A minibinder against a TP901-1 family phage major tail protein

The starting design was a 64-residue minibinder that set one helix and one strand against a phage major tail protein of the TP901-1 family, from an Alphaproteobacteria bacterium. All structures and binding effects described here were computed, not measured.

Target sequence: MTVQTGSALLLKMRKDSRFPYETVAGLRTQSLTFNANPIDTSSADSASRWRTFLAESGMRDMNLQGQGLFSNAASDLMFRELFFSGGHLNMEIILPSYGKILGQFAIAELQYLGDYDGEMSWRIELQSSGALSFGTL

Starting design: GPPPIQELILRLEDGESRAEWAAAFDRSLDFLRNNGYKILEVTLRAATQTAIIEFREKTPEELQ

In silico complex, binder last:
Amino acid sequence: MTVQTGSALLLKMRKDSRFPYETVAGLRTQSLTFNANPIDTSSADSASRWRTFLAESGMRDMNLQGQGLFSNAASDLMFRELFFSGGHLNMEIILPSYGKILGQFAIAELQYLGDYDGEMSWRIELQSSGALSFGTL
Amino acid sequence: GPPPIQELILRLEDGESRAEWAAAFDRSLDFLRNNGYKILEVTLRAATQTAIIEFREKTPEELQ
């Protein structure tokens, strides 16, 4: 399952419950992809050349990709710190008109591009770790 | 011609702590920035536990 929105998402994150959620600063673009990973039940039967899948199962996850401008904000520092420590980001993802998603995410990749001493952009790939909870705004 | 693009690759080695790895990355950035290099791109990749720094020498204009 893939979810993409045409409106801006508000992303917030924190290291753990000791800290308030911080908005991801400088965010310009993002995409969320929900994966159900249904179990393939296809047989080698040549007569049925179409794949079949078990709709009720599969390991669920969510991938989040984002990019934006570096501003030395709390969120920028948190990305780097948690990448090296191997910790999880606790994310609050706000979907206008729909609700919010809460969960833990691992940093799969973090890139910095441009002038490291001046104007720099970042790109990040986050992978959900564990269950997501869905709530109202 | 234009200064060539170079890479510095820092993998988390066996027996190295994540703190040591982070410190080595920080030292490498500081060295490059203090010695006339421009950082073009940094990639931090979890799957391979790798930090990659792409850089080049600064041009005369950039050194002013």

The binder's second strand and the loop after it ran along a target strand, with backbone hydrogen bonds from binder Leu40, Val42, Leu44 and Ala46 to target Gly114, Tyr112, Leu110 and Ala108, respectively. Binder Glu41 and Thr43 hydrogen-bonded to target Gln111, and binder Arg45 formed a salt bridge with target Glu109.

The binder's helix faced a target helix. Binder Arg18, Trp21, Ala22 and Phe25, joined by Leu44 from the strand, gathered around target Phe83 and Phe84, while binder Asp26 paired with target Arg80. Each new design was made from the best one so far, called the working design, and compared with it.

The prediction for Q6R was a probable gain in affinity. Position 6 lay on the binder's first strand, and neither glutamine nor arginine kept up any contact with the target, so the contacts did not explain the result. The swap entered the working design.

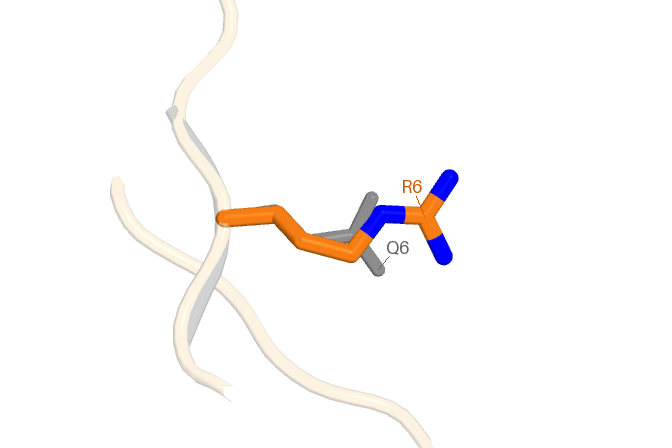
Q6R, with the old side chain in gray and the new in orange; target residues, blue in the close-ups, are too distant to be drawn here. Dashes in these pictures mark polar contacts in a single prediction; only those that persist from model to model count as bonds in the text.

When the binder took on L29V+K38H+R45H+A46G, its predicted engagement with the target was impaired. Binder Lys38 and Arg45 had formed salt bridges with target Asp115 and Glu109. His38 hardly reached Asp115, while His45 met Glu109 through a hydrogen bond and packing. Binder Gly46 kept the backbone bond to target Ala108 but lost alanine's packing, and helix residue Val29 gained contact with target Tyr116. Trading charged partners for mostly neutral histidines may have been the cost, though no swap was isolated. The set was dropped.

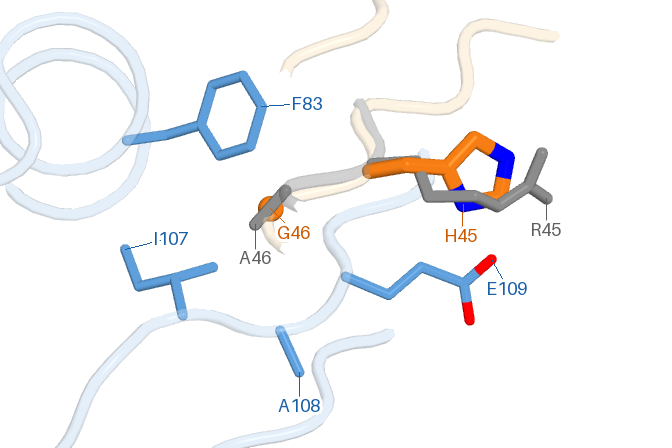
A46G+R45H, with target Phe83, Ile107, Ala108 and Glu109.

Due to W21K, the modelled interaction was severely undermined. Tryptophan on the binder's helix had covered both target Phe83 and Phe84, whereas lysine reached only Phe84. Binder Arg18 also lost its hydrogen bond to the Phe84 backbone. A slender, charged side chain was presumably a poor replacement for a broad ring over this aromatic patch, and Trp21 stayed.

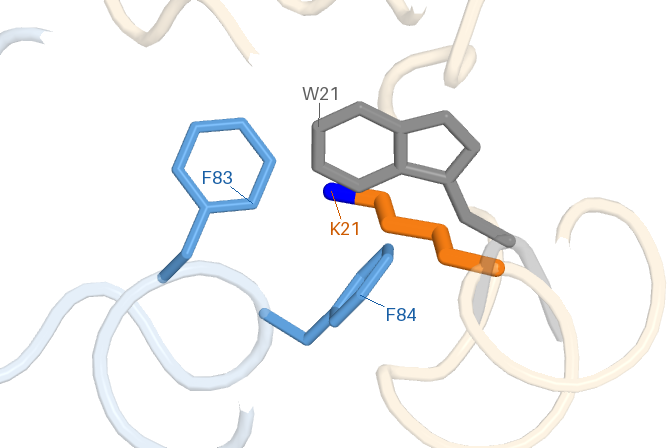
W21K, with target Phe83 and Phe84.

R18Y came out as a predicted loss for binding. From the binder's helix, arginine had hydrogen-bonded to the backbone of target Phe83 and Phe84 and lain against Phe84 and Ser85. Tyrosine kept only the packing with Phe84, probably because its rigid ring could not place donors as arginine did. Added contact between binder Glu41 and target Gln111 did not compensate, and the swap was discarded.

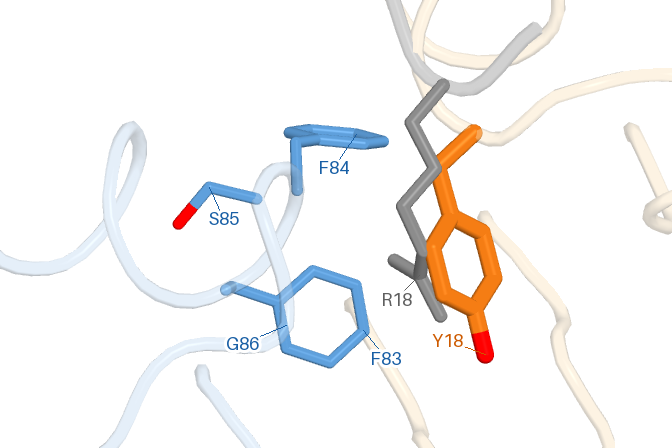
R18Y, with target Phe83, Phe84, Ser85 and Gly86.

With R18E+R45V+A46R+K58E, predicted binding weakened sharply. Binder Glu18 lost hold of the target helix, and Val45 gave up the salt bridge to target Glu109. Binder Arg46 bonded to the backbone of target Phe83 and Ile107 instead of Ala108, while loop position 58 remained out of contact. The binder shifted, gaining contacts with target Tyr112, Asp115 and Met120, but its Trp21 left Phe83 and its Ala22 and Phe25 left Phe84. Uncovering those rings was a plausible cause, though no single swap could be blamed. None was kept.

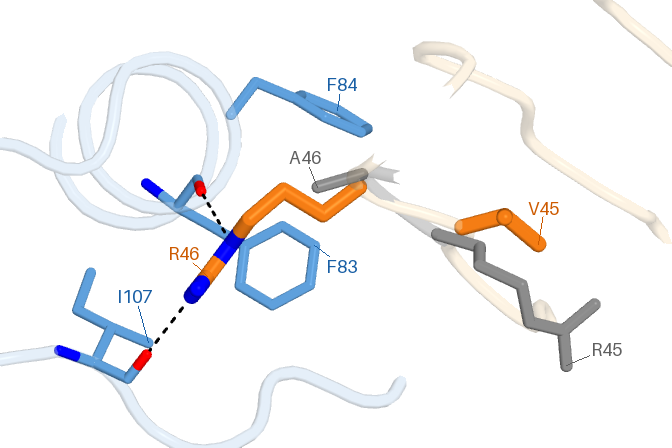
A46R+R45V, with the old binder laid onto the new pose beside target Phe83, Phe84 and Ile107.

For I39T, the prediction was probably no real difference in affinity. On the binder's second strand, isoleucine and threonine alike only grazed target Gly114 and Tyr116, so a smaller, more polar side chain apparently had little to lose. The working design retained Ile39.

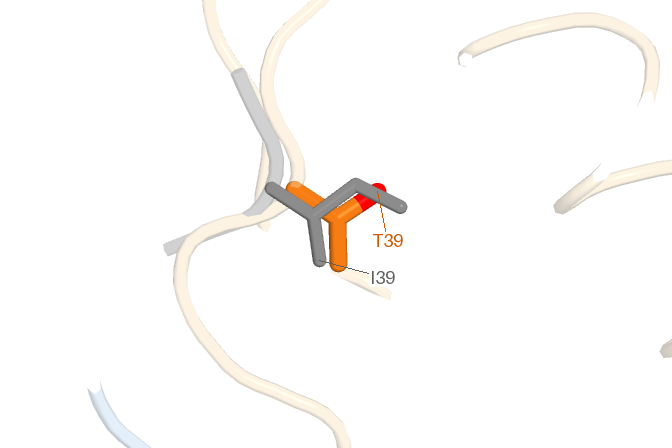
I39T, with no target residue near enough to be drawn.

Once the binder carried L44Y, its engagement was expected to be greatly impaired. Leucine had nestled among target Phe83, Phe84 and Leu110, where the target's helix met its strand, and its backbone had bonded to Leu110. With tyrosine, the binder could not be placed reliably, so the new contacts were unknown. The rigid, hydroxyl-tipped ring may have been too bulky or too polar for this hydrophobic recess. Leu44 stayed.

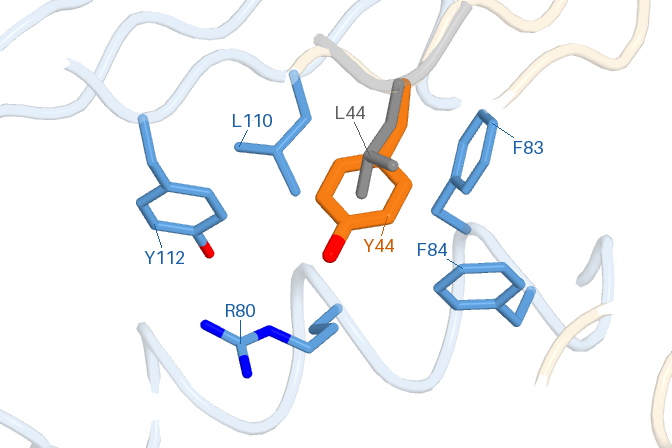
L44Y, with target Arg80, Phe83, Phe84, Leu110 and Tyr112.

After L44M, the computed interaction was essentially undisturbed. Methionine kept leucine's packing and backbone bond and also reached target Tyr112. Elsewhere, binder Arg45 and Ala51 settled against target Glu109 and Phe84, respectively. A flexible, nonpolar chain seemed to fit where tyrosine had not, but the extra contacts brought no clear benefit, and the swap was not adopted.

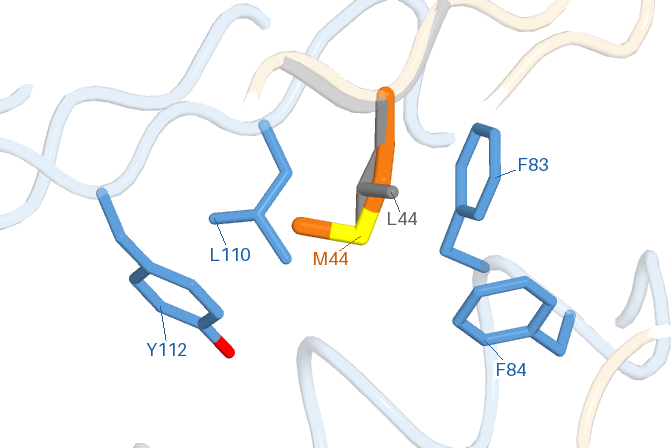
L44M, with target Phe83, Phe84, Leu110 and Tyr112.

R33Q was, by prediction, a non-event for binding. Arginine on the binder's helix had rested against target Tyr116, while glutamine made no lasting contact. That packing at the edge of the site appeared to be worth little. The working design kept Arg33.

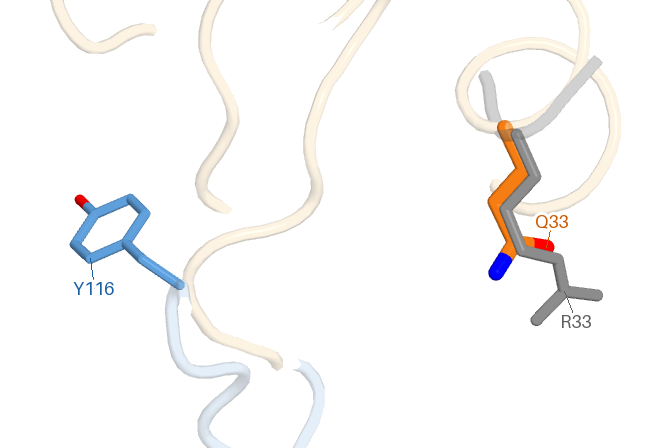
R33Q, with target Tyr116.

With W21Y, modelled binding weakened. Like lysine earlier, tyrosine touched target Phe84 but missed Phe83, and new packing between binder Arg45 and target Glu109 did not make up for it. The loss was smaller than with lysine, suggesting that an aromatic ring helped but that tryptophan's larger surface was needed to span both phenylalanines. The swap was dropped.

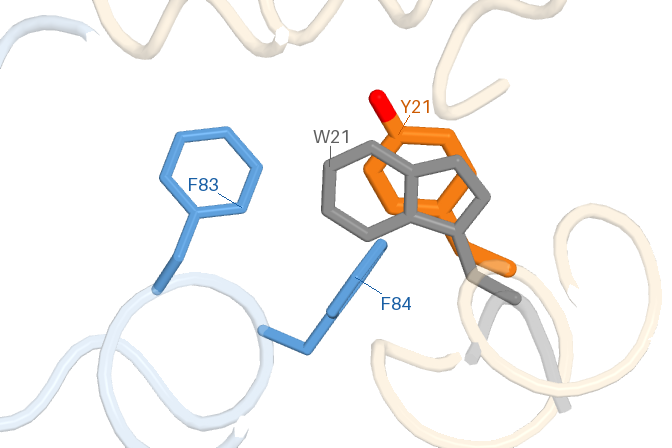
W21Y, with target Phe83 and Phe84.

The computed verdict on E13K+L40E+A46D+R56V was a probable loss in affinity. Binder positions 13, in a loop, and 56, on the third strand, had no stable target contact before or after. Binder Glu40 made a backbone bond to target Gly114, which leucine only brushed in the working design, and Asp46 kept alanine's contacts with target Ala108. The contacts therefore did not account for the loss. The set was left behind.

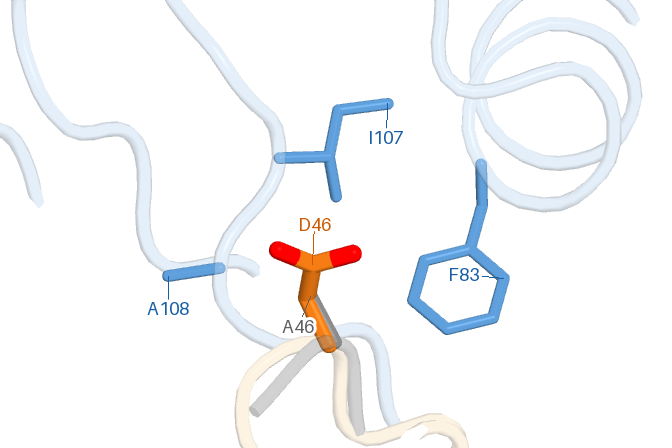
A46D, with target Phe83, Ile107 and Ala108.

When the binder took on E41D, its predicted engagement was enhanced. Glutamate on the second strand had hydrogen-bonded to target Gln111. Aspartate bonded to the backbone of target Gly114 instead, while still lying against Leu113. The charge was unchanged, so the benefit plausibly came from geometry, with a shorter, less mobile side chain meeting a fixed backbone partner. The swap joined Q6R in the working design.

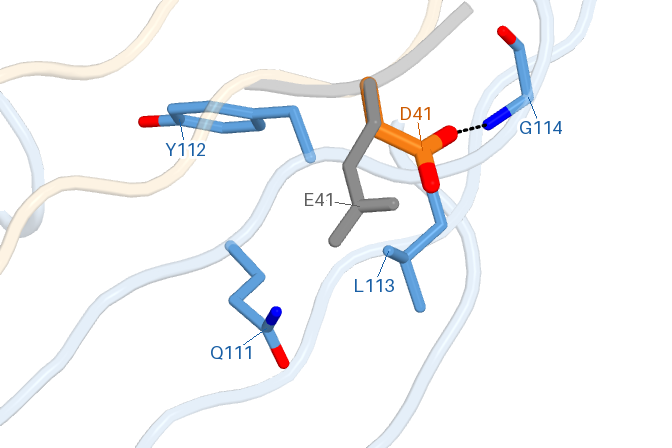
E41D, with target Gln111, Tyr112, Leu113 and Gly114.

Due to R33K+K38R+D41A+A46D, the modelled interaction was badly undermined. Binder Lys33 and Arg38 preserved the salt bridges that the working design now made to target Asp117 and Asp115, although packing at position 33 moved from Asp117 to Tyr116. Binder Asp46 again held target Ala108. The clearest change was at binder Ala41, which lost the bond to target Gly114 and most contact with Leu113. That made D41A a suspect, but A46D had also appeared in an earlier losing set, and neither was tested alone. The set was rejected.

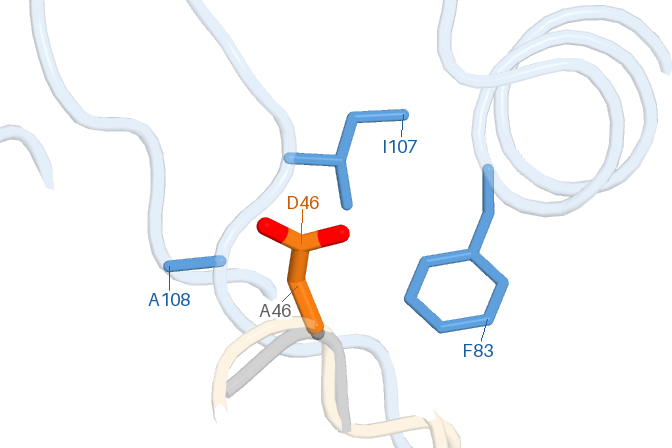
A46D, with target Phe83, Ile107 and Ala108.

P3R+G15K+F25L+Q49E amounted to a predicted gain for binding. Only position 25, on the binder's helix, was in regular contact with the target: phenylalanine had leaned on target Arg80 and Phe84, and leucine kept just Phe84. The other swaps put charges in the binder's loops and third strand. Leucine may have fitted more easily beside Phe84, but the contacts offered no clear explanation, and no swap could be credited alone. All four entered the working design.

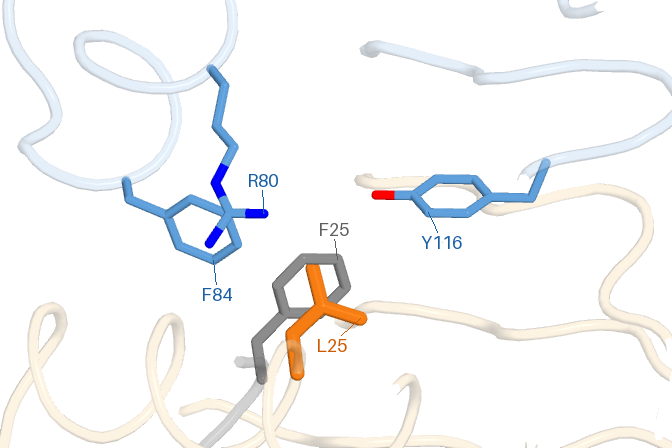
F25L, with target Arg80, Phe84 and Tyr116.

With K38V+L40Y+L44I+A46F, computed binding fell steeply, and no dependable placement of the binder emerged. Valine could not replace the salt bridge from binder Lys38 to target Asp115. Isoleucine changed the shape offered to target Phe83, Phe84 and Leu110, and large rings arrived at lightly engaged binder position 40 and at position 46, beside target Ala108. Any of these might have disrupted the strand pairing. None was carried forward.

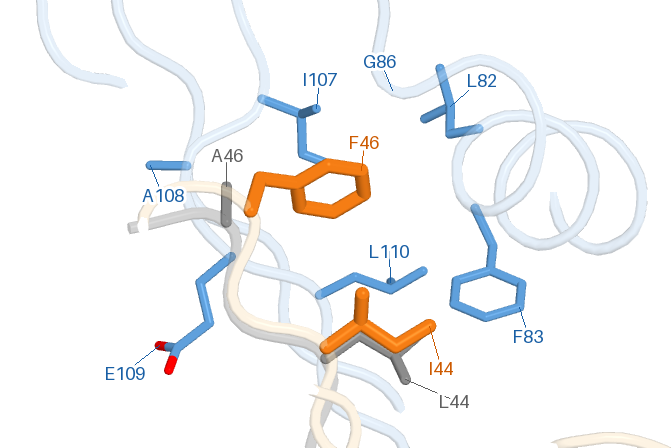
L44I+A46F, with target residues including Phe83, Ile107, Ala108 and Leu110.

The prediction for D26F+I39F+L44F+R45I was a probable large loss in affinity, again without a trustworthy bound structure. The swaps removed the charges with which binder Asp26 and Arg45 had paired with target Arg80 and Glu109. They also replaced binder Ile39, which by now had both packing and a backbone bond with target Tyr116. A ring at position 44 recalled L44Y and may have crowded the same recess, though its share could not be separated. The set was dropped.

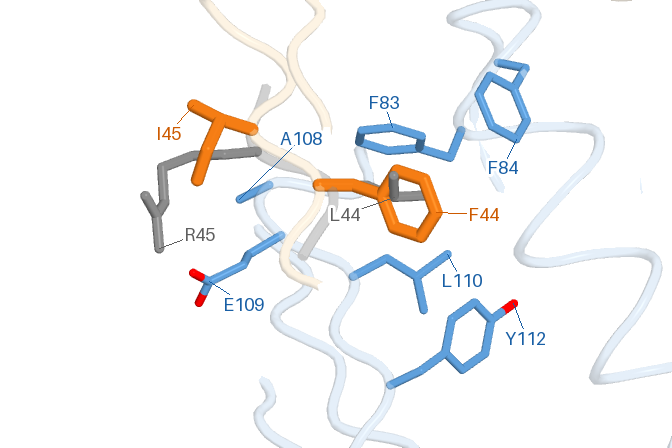
L44F+R45I, with target residues including Phe83, Phe84, Glu109 and Leu110.

Once the binder carried E16P+A23R+L25F+D41E, its expected engagement was impaired. Binder positions 16, in a loop, and 23, on the helix, stayed off the target. Binder Phe25 regained target Arg80, and Glu41 returned to target Gln111 at the expense of the Gly114 bond. Elsewhere, binder Arg18 lost its bond to target Phe83, Arg33 its packing with target Asp117, and Ile39 its backbone bond to target Tyr116. The result was consistent with a preference for Asp41 and perhaps Leu25, though the proline or arginine could have contributed. The working design was unchanged.

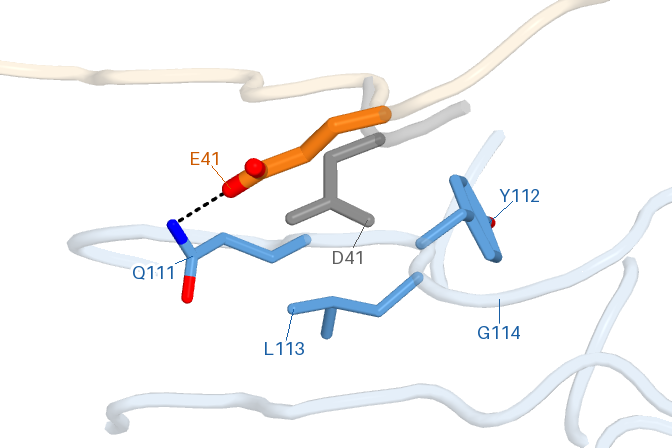
D41E, with target Gln111, Tyr112, Leu113 and Gly114.

Due to L40I, the predicted interaction was severely undermined. Both residues only skimmed the target around Tyr112 and Gly114, but their neighbors on the binder's strand suffered: Ile39 lost its backbone bond to target Tyr116, and Asp41 its bond to target Gly114. Isoleucine branches closer to the backbone than leucine, which may have nudged this stretch out of alignment. Leu40 stayed.

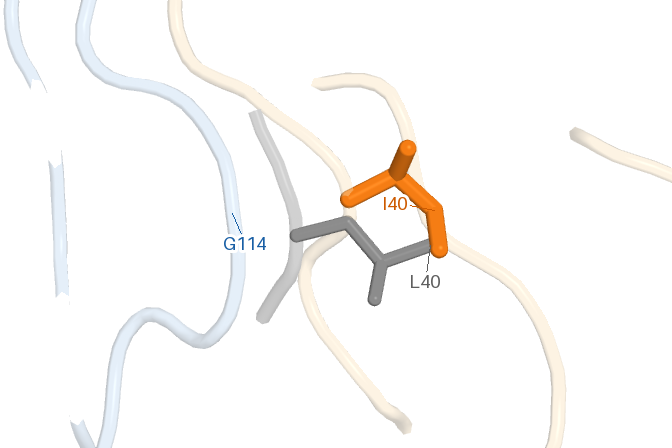
L40I, with target Gly114.

The best design overall carried P3R+Q6R+G15K+F25L+E41D+Q49E. It was predicted to bind far better than the starting design, and its interface was modelled with confidence.

Final design: GPRPIRELILRLEDKESRAEWAAALDRSLDFLRNNGYKILDVTLRAATETAIIEFREKTPEELQ

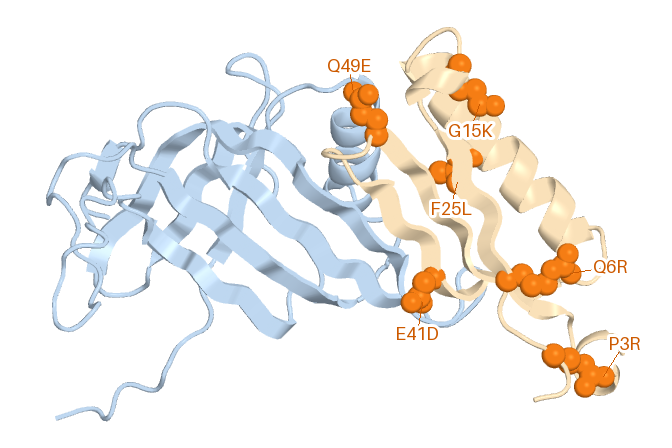
The final complex, with the target in pale blue, the binder in pale orange and side chains that differ from the start as orange spheres.

The predictions favored a binder that covered target Phe83 and Phe84 while pairing with the neighboring target strand. On the binder's helix, that meant tryptophan at 21 to span both rings, arginine at 18 to bond to their backbone, and nonpolar support from Ala22 and Leu25. Binder position 44 suited leucine or methionine. Along the strand and adjoining loop, the favored design made backbone bonds through Ile39, Val42, Leu44 and Ala46, kept leucine at 40, and used a short aspartate at 41 to reach target Gly114. Around this core, binder Asp26, Arg33, Lys38 and Arg45 complemented target Arg80, Asp117, Asp115 and Glu109, though the value of each salt bridge was never isolated.

The predictions argued against lysine or tyrosine at binder position 21, tyrosine at 18 or 44, and isoleucine at 40. Less firmly, because the evidence came from combined swaps, they also disfavored removing the salt bridges, placing phenylalanine or isoleucine at 44, and replacing Ala46.